# Side-chain substitutions in a minibinder against a bacterial dehydratase

The starting design was a 64-residue minibinder, modelled with one strand and two helices resting against its target, a bacterial dehydratase.

Target sequence: MNRASPAALRALKVGDELPSLTTAPISRLTLALYAGASGDHNPMHVDTDFARRAGAPDVFAHGMLAMAYLARMLTAALPLSALRQFGVRFAALTQVGEVLICRGAVAERVEGEGQTLLKLSLTATNAVGELKLAGDALVAID

Starting binder sequence: GPKEYEATIIINPDKKKATLRAEVRPDGKTEIKEEVVDYKNDEELAEILENFGRSPIFRELGEN

The predicted pose of the binder on its target:
């Protein structure tokens, strides 16, 4: 069993970390499959020749693909009935071949509207610690 | 470099609705696009969360 129970959620304290998620290196096949599935056919993600003519060294991942990996960390760790909000800001491009390391930690406990929420701070970085996504989530623990 | 934007999902479990929101700030002006999606159960919610980027509201966000 990998997903937290309601009791385990209630026991979390500020600074406690979720299990992290590390991807395989982002492959060209993954980008091609995601382009088809998402409908985002921007050639910067799939056509190396196009990307190089535009001045990039190679193709790079869709930002929303990186967000999907952060979402997977949450769906693996949390009872979804407790999730109230999940948001990200995009800080940098993920190059083909990079891994993403997704992390989450309890940032605060928030009281309001007759319930208690945990606010999680979320990040996705590459292997050398360069920030790609920064985000947050709200989780109900009552 | 990458354009700054924010993608958010807001979940109402009583109504079983998820609001997908894209916020971008081209040239200092804020633009917001939203889509409300119904879900029936936790499995459908998980699909919404993991397939967030399939919504057309995110499709033309530049460097995404």
């Amino acid at each position: 069993m990998n997903r937290a129970s309601p009791a385990a959620l209630r026991a979390l304290k500020v600074g406690d970390e979720l299990p992290s998620l590390t991807t395989a290196p982002i492959s060209r096949l993954t980008l091609a499959l995601y382009a088809g599935a998402s409908g985002d056919h921007n050639p910067m993600h799939v056509d190396t020749d196009f990307a190089r003519r535009a001045g990039a060294p190679d193709v790079f991942a869709h930002g929303m693909l990186a967000m999907a990996y952060l979402a997977r960390m949450l769906t693996a760790a949390l009872p979804l009935s407790a999730l109230r909000q999940f948001g990200v800001r995009f800080a940098a491009l993920t190059q083909v071949g990079e891994v993403l390391i997704c992390r989450g930690a309890v940032a605060e406990r928030v009281e309001g509207e007759g319930q208690t929420l945990l606010k999680l701070s979320l990040t996705a970085t590459n292997a050398v610690g360069e920030l790609k996504l920064a985000g947050d989530a709200l989780v109900a623990i009552d | 470099g990458p354009k700054e934007y924010e993608a958010t999902i807001i979940i109402n479990p009583d109504k079983k609705k998820a609001t997908l929101r894209a916020e971008v700030r081209p040239d200092g002006k804020t633009e917001i696009k939203e889509e409300v999606v119904d879900y029936k159960n936790d499995e459908e919610l998980a699909e919404i969360l993991e397939n967030f980027g399939r919504s057309p509201i995110f499709r033309e966000l530049g460097e995404n």

Every structure and outcome here came from computation, and none was measured in an experiment.

The binder's first strand ran alongside a target strand, with A7, I9 and I11 making backbone hydrogen bonds to target V88, F86 and R84. Its first helix laid L45 and L49 against target L80, while binder A7, F52 and F58 gathered around target M64. Each step below altered the parent sequence, meaning the best design up to that point.

1. I10L made no appreciable difference to predicted binding. Isoleucine and leucine both rested against target Q85, suggesting that this first-strand position was indifferent to where the side chain branched. The parent sequence kept I10.

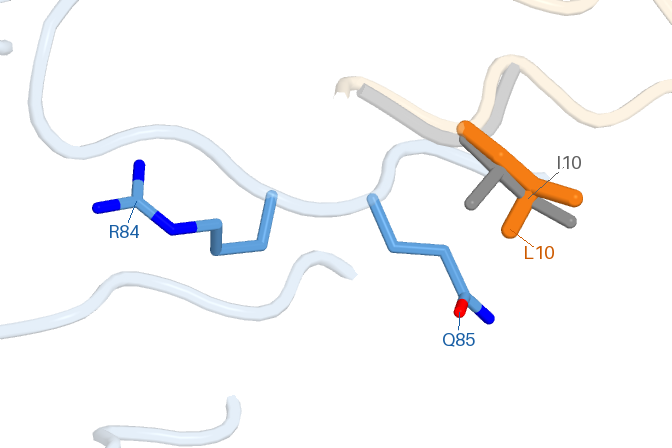
I10L beside target R84 and Q85, with the old side chain in gray, the new one in orange and target residues in blue. Each close-up shows one of several predicted models, with close polar atoms joined by dashes; the text counts only contacts that most of the models share.

2. Y5F, P13V and N64D together gave a comparable predicted binder and were not kept. On the first strand, F5 still lay against target F90 and added a backbone hydrogen bond to it. In the loops, V13 took over proline's contact with target R84, and D64 only grazed target N42 and F60.

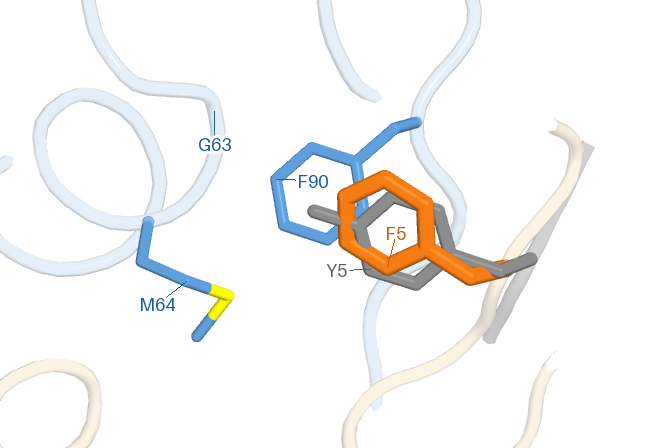
Y5F with target G63, M64 and F90.

3. E6F was predicted to improve binding and entered the parent sequence. Both side chains leaned on target R89 from the first strand. Elsewhere, binder E63 gained contact with target F90, and binder E50 stopped packing against target T75. Glutamate might seem the natural partner for arginine, and the contacts did not clearly explain why replacing it helped.

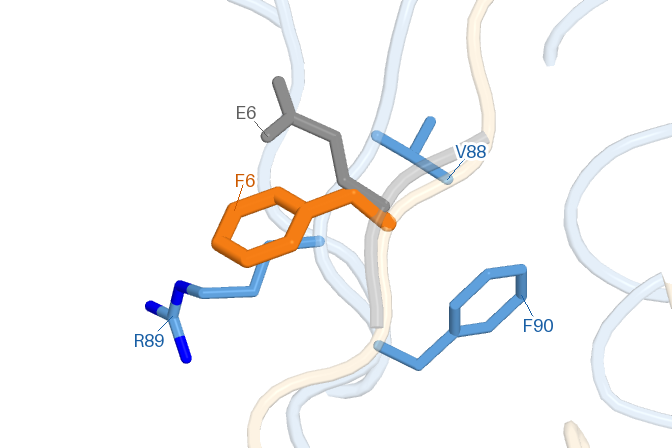
E6F with target V88, R89 and F90.

4. F6Y, G53I and E63D left the predicted stability of the complex about the same. Y6 stayed on target R89, and I53 in the first helix reached target A68 and A71. In the terminal loop, D63 gave up glutamate's contacts with target G63, M64 and F90 and sat near the like-charged target D40. Gains and losses may have cancelled, and the parent sequence stood.

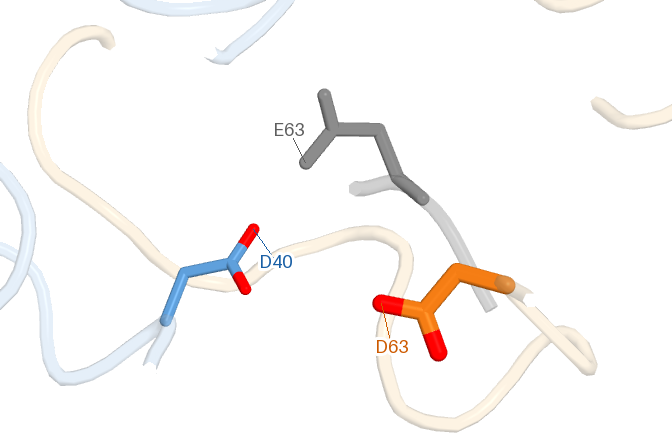
E63D near target D40, with the old binder laid onto the new pose.

5. F6Y alone was predicted to bind about as well as the parent sequence, so F6 remained. Either ring rested on target R89, and the added hydroxyl apparently offered little.

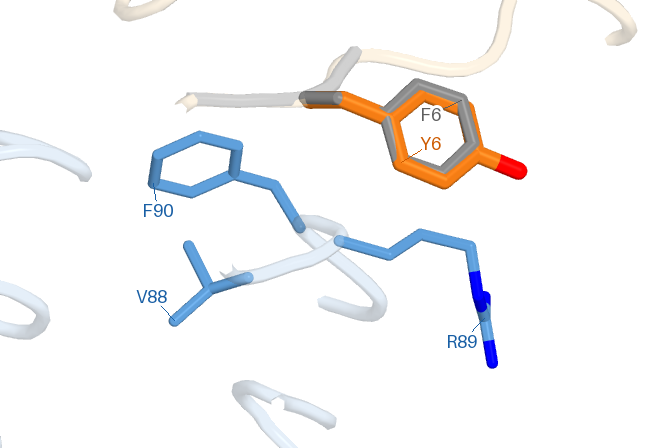
F6Y with target V88, R89 and F90.

6. Y5A, F6W and A7Y, all on the first strand, were predicted to destabilize the complex and were dropped. A5 lost tyrosine's packing and backbone hydrogen bond with target F90, while W6 stayed on target R89. Y7 put a large ring where alanine had fitted against target M64, M67 and F90. Lost contact or crowding could have been responsible, but no substitution was tested alone.

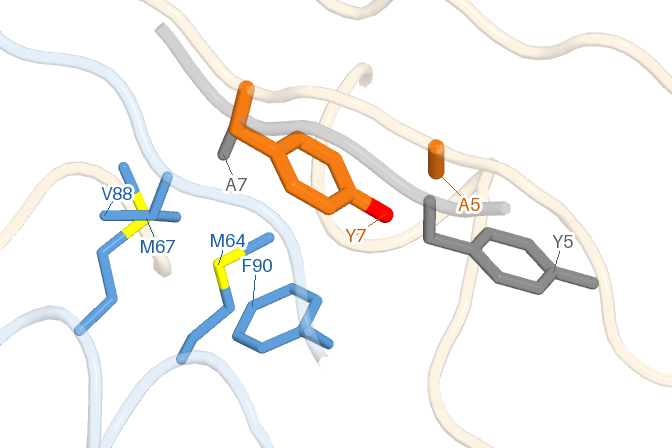
A7Y and Y5A with target M64, M67, V88 and F90.

7. F58E had little effect on predicted binding and was not adopted. This second-helix position still touched target M64, although it now brought a negative charge close to target D40. New contacts elsewhere, including binder I9 with target M67 and binder L49 with target F86, may have compensated.

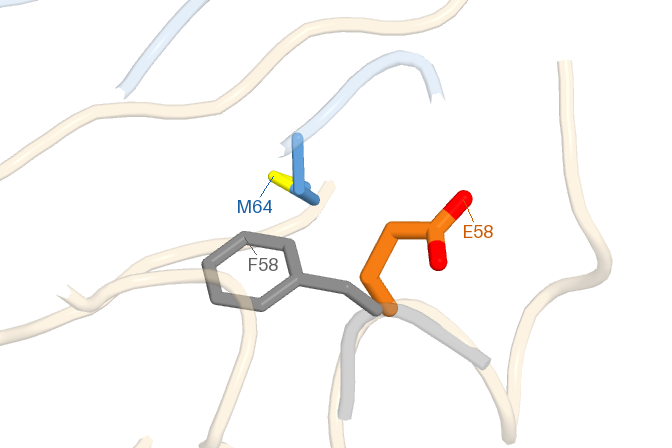
F58E beside target M64.

8. E63I was predicted to stabilize the complex and was carried forward. The loop residue lost its hydrogen bond to the backbone of target G63 but stayed against target M64 and F90. Those nonpolar side chains probably suited isoleucine better than a carboxylate, which is costly to shield from water. Next door, binder N64 gained a hydrogen bond to target N42.

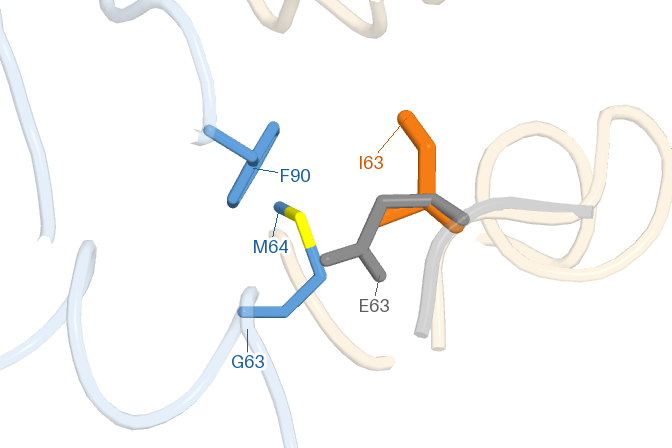
E63I with target G63, M64 and F90.

9. R54P, I63D and N64F produced a poorer predicted binder, which was set aside. P54 lost arginine's hydrogen bond to the backbone of target A37 and placed a proline in the first helix. D63 had no lasting target contact, and F64 traded hydrogen bonds with target N42 and G63 for packing on target F90 and L93. Losing isoleucine was a plausible cost given step 8, though the other substitutions may have contributed.

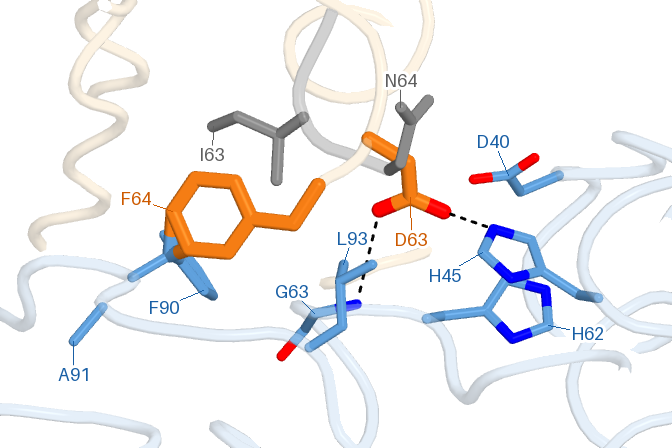
N64F and I63D with target D40, H45, H62, G63, F90, A91 and L93.

10. With L49M, predicted binding held steady. Methionine kept this first-helix position against target T75 and L83 and also reached target F86. The longer reach brought no evident benefit, and L49 stayed.

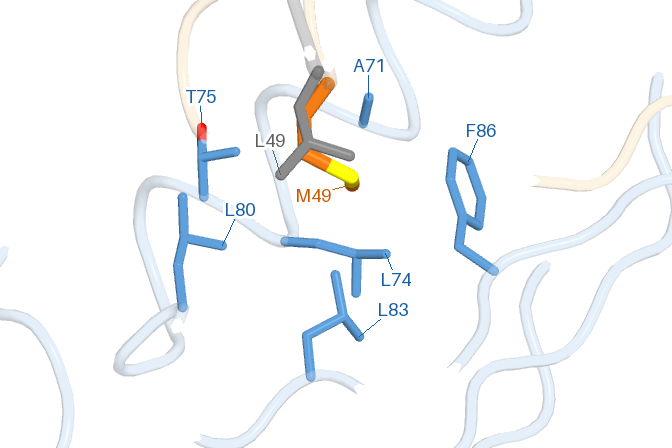
L49M among target A71, L74, T75, L80, L83 and F86.

11. The variant with P26Q, F52M and R54Q was predicted to bind better and became the parent sequence. Position 26, on the second strand, had no persistent target contact before or after. M52 kept target M64 and M67 but lost target F86, which binder I9 now touched. Q54 gave up the hydrogen bond to target A37. A flexible methionine may have let neighbouring residues settle, but the contacts did not single out a cause.

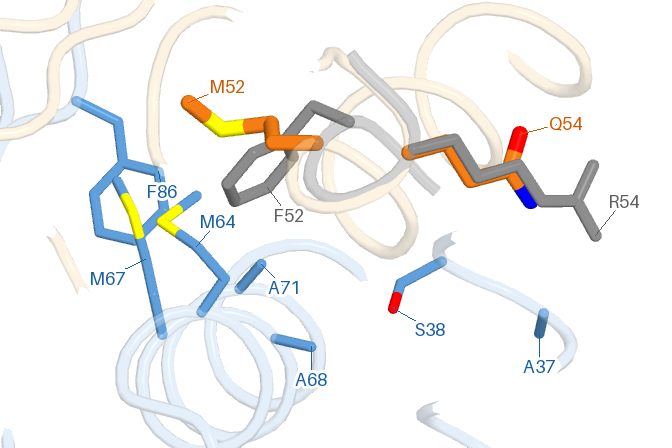
F52M and R54Q with target A37, S38, M64, M67, A68, A71 and F86.

12. F6N was predicted neither to improve nor to impair binding, and F6 was retained. Small, polar asparagine contacted target R89 as the ring had. This suggested that the gain in step 3 owed more to removing glutamate than to adding an aromatic group.

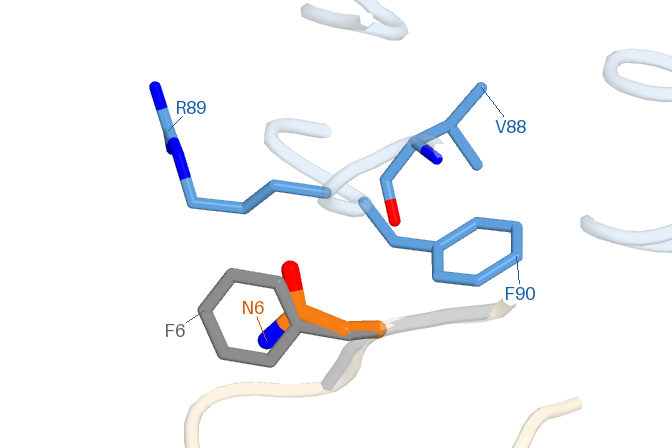
F6N with target V88, R89 and F90.

13. A46K, Q54A and N64Y yielded a predicted binder on a par with the parent sequence, which was kept. In the first helix, K46 added target L80 to alanine's contact with target T75, and A54 remained at the fringe of the interface. Y64 exchanged asparagine's hydrogen bonds for a backbone hydrogen bond to target H45 and packing against target F60 and L93, possibly an even trade.

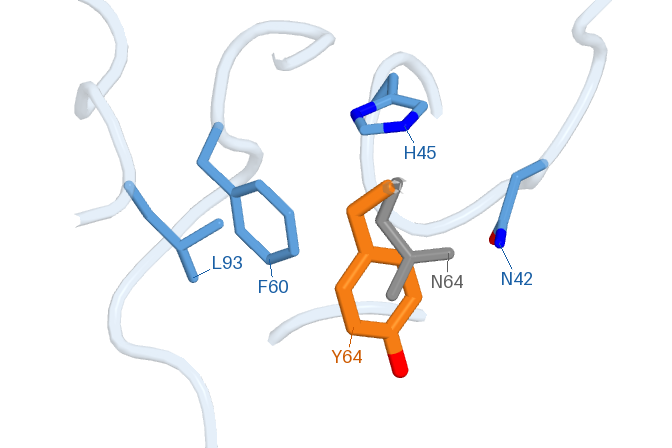
N64Y with target N42, H45, F60 and L93.

14. R59N scarcely changed the predicted stability of the complex and was not kept. Arginine in the second helix had lain against target D40, which asparagine only brushed. Despite the opposite charges, that pairing seemed to contribute little.

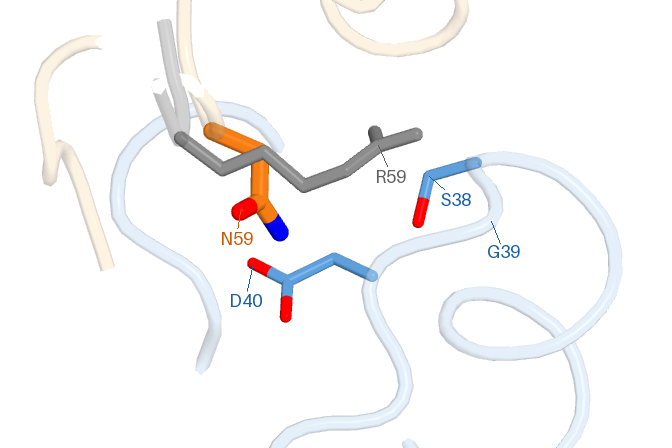
R59N with target S38, G39 and D40.

15. I10Y, L45F and L49Y left predicted binding roughly where it was. Y10 stayed on target Q85. In the first helix, F45 added target L83, while Y49 gained target A71, L74 and F86 and lost target L80. Binder T8, A46 and E50 each shed a contact, so the larger rings may merely have redistributed the packing. None was carried forward.

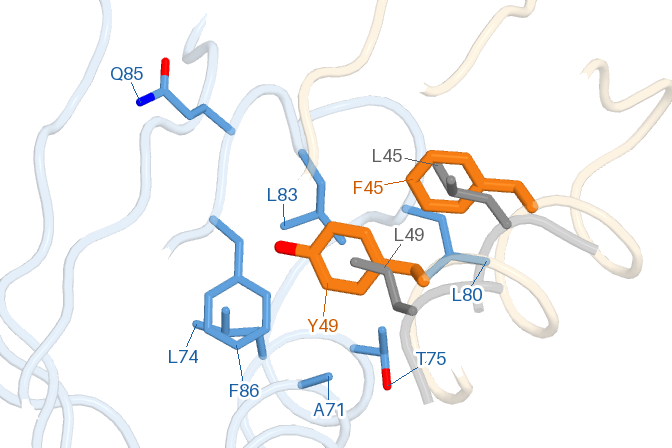
L49Y and L45F with target A71, L74, T75, L80, L83, Q85 and F86.

16. G53N was predicted to be neutral for binding, and glycine stayed. Asparagine pressed against target Y34, S38 and M64, which glycine had only skimmed, and hydrogen-bonded to target D40. Along the same helix, binder A46 and L49 lost contact with target T75, perhaps offsetting those additions.

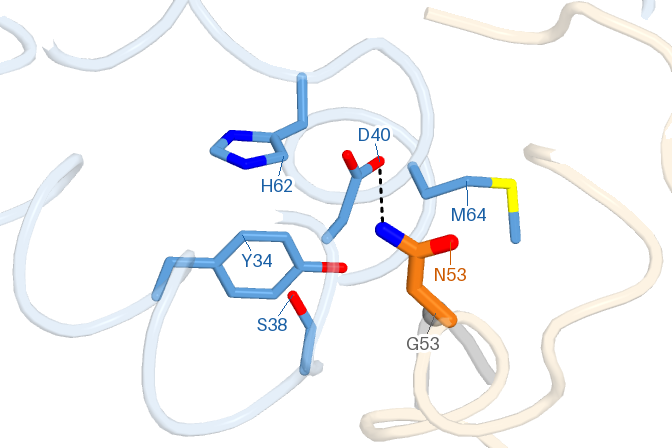
G53N with target Y34, S38, D40, H62 and M64.

The best design overall was the parent sequence from step 11, carrying E6F, P26Q, F52M, R54Q and E63I. It was predicted to bind far better than the starting design, and its interface was modelled with confidence.

Final binder sequence: GPKEYFATIIINPDKKKATLRAEVRQDGKTEIKEEVVDYKNDEELAEILENMGQSPIFRELGIN

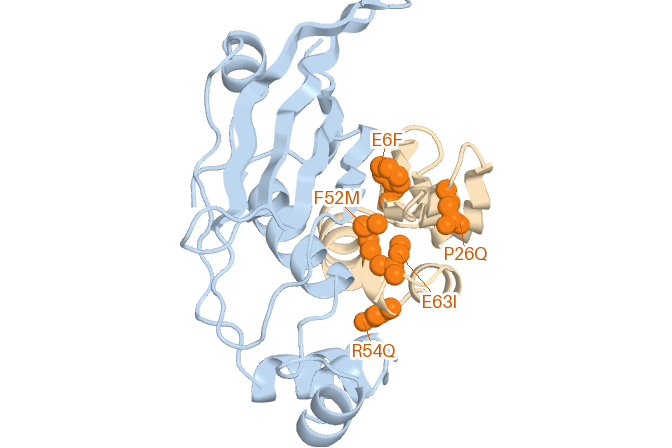
The whole final complex, with the target in pale blue, the binder in pale orange and side chains that differ from the start as orange spheres.

The predictions favored a binder that paired its first strand with target R84 to F90 through backbone hydrogen bonds at positions 5, 7, 9 and 11. An aromatic residue at 5 and a small one at 7 looked safest, although they were only challenged together. At binder position 6, facing target R89, phenylalanine did better than glutamate, and uncharged tyrosine or asparagine served about as well as phenylalanine.

They also favored nonpolar cover for target M64, M67 and F90, supplied by binder A7, M52 and I63, with the clearest evidence for isoleucine at 63. Binder L45 and L49 covered the patch around target T75, L80 and L83, where larger side chains brought no predicted gain. Beside them, binder E50 formed a salt bridge with target R72, though that position was never varied.

The choices to avoid were glutamate at binder position 6 and acidic residues at 63. Less certainly, the same went for alanine at 5 combined with bulk at 7, and for proline at 54 in the helix. Extra contacts alone were no guarantee of a better predicted binder.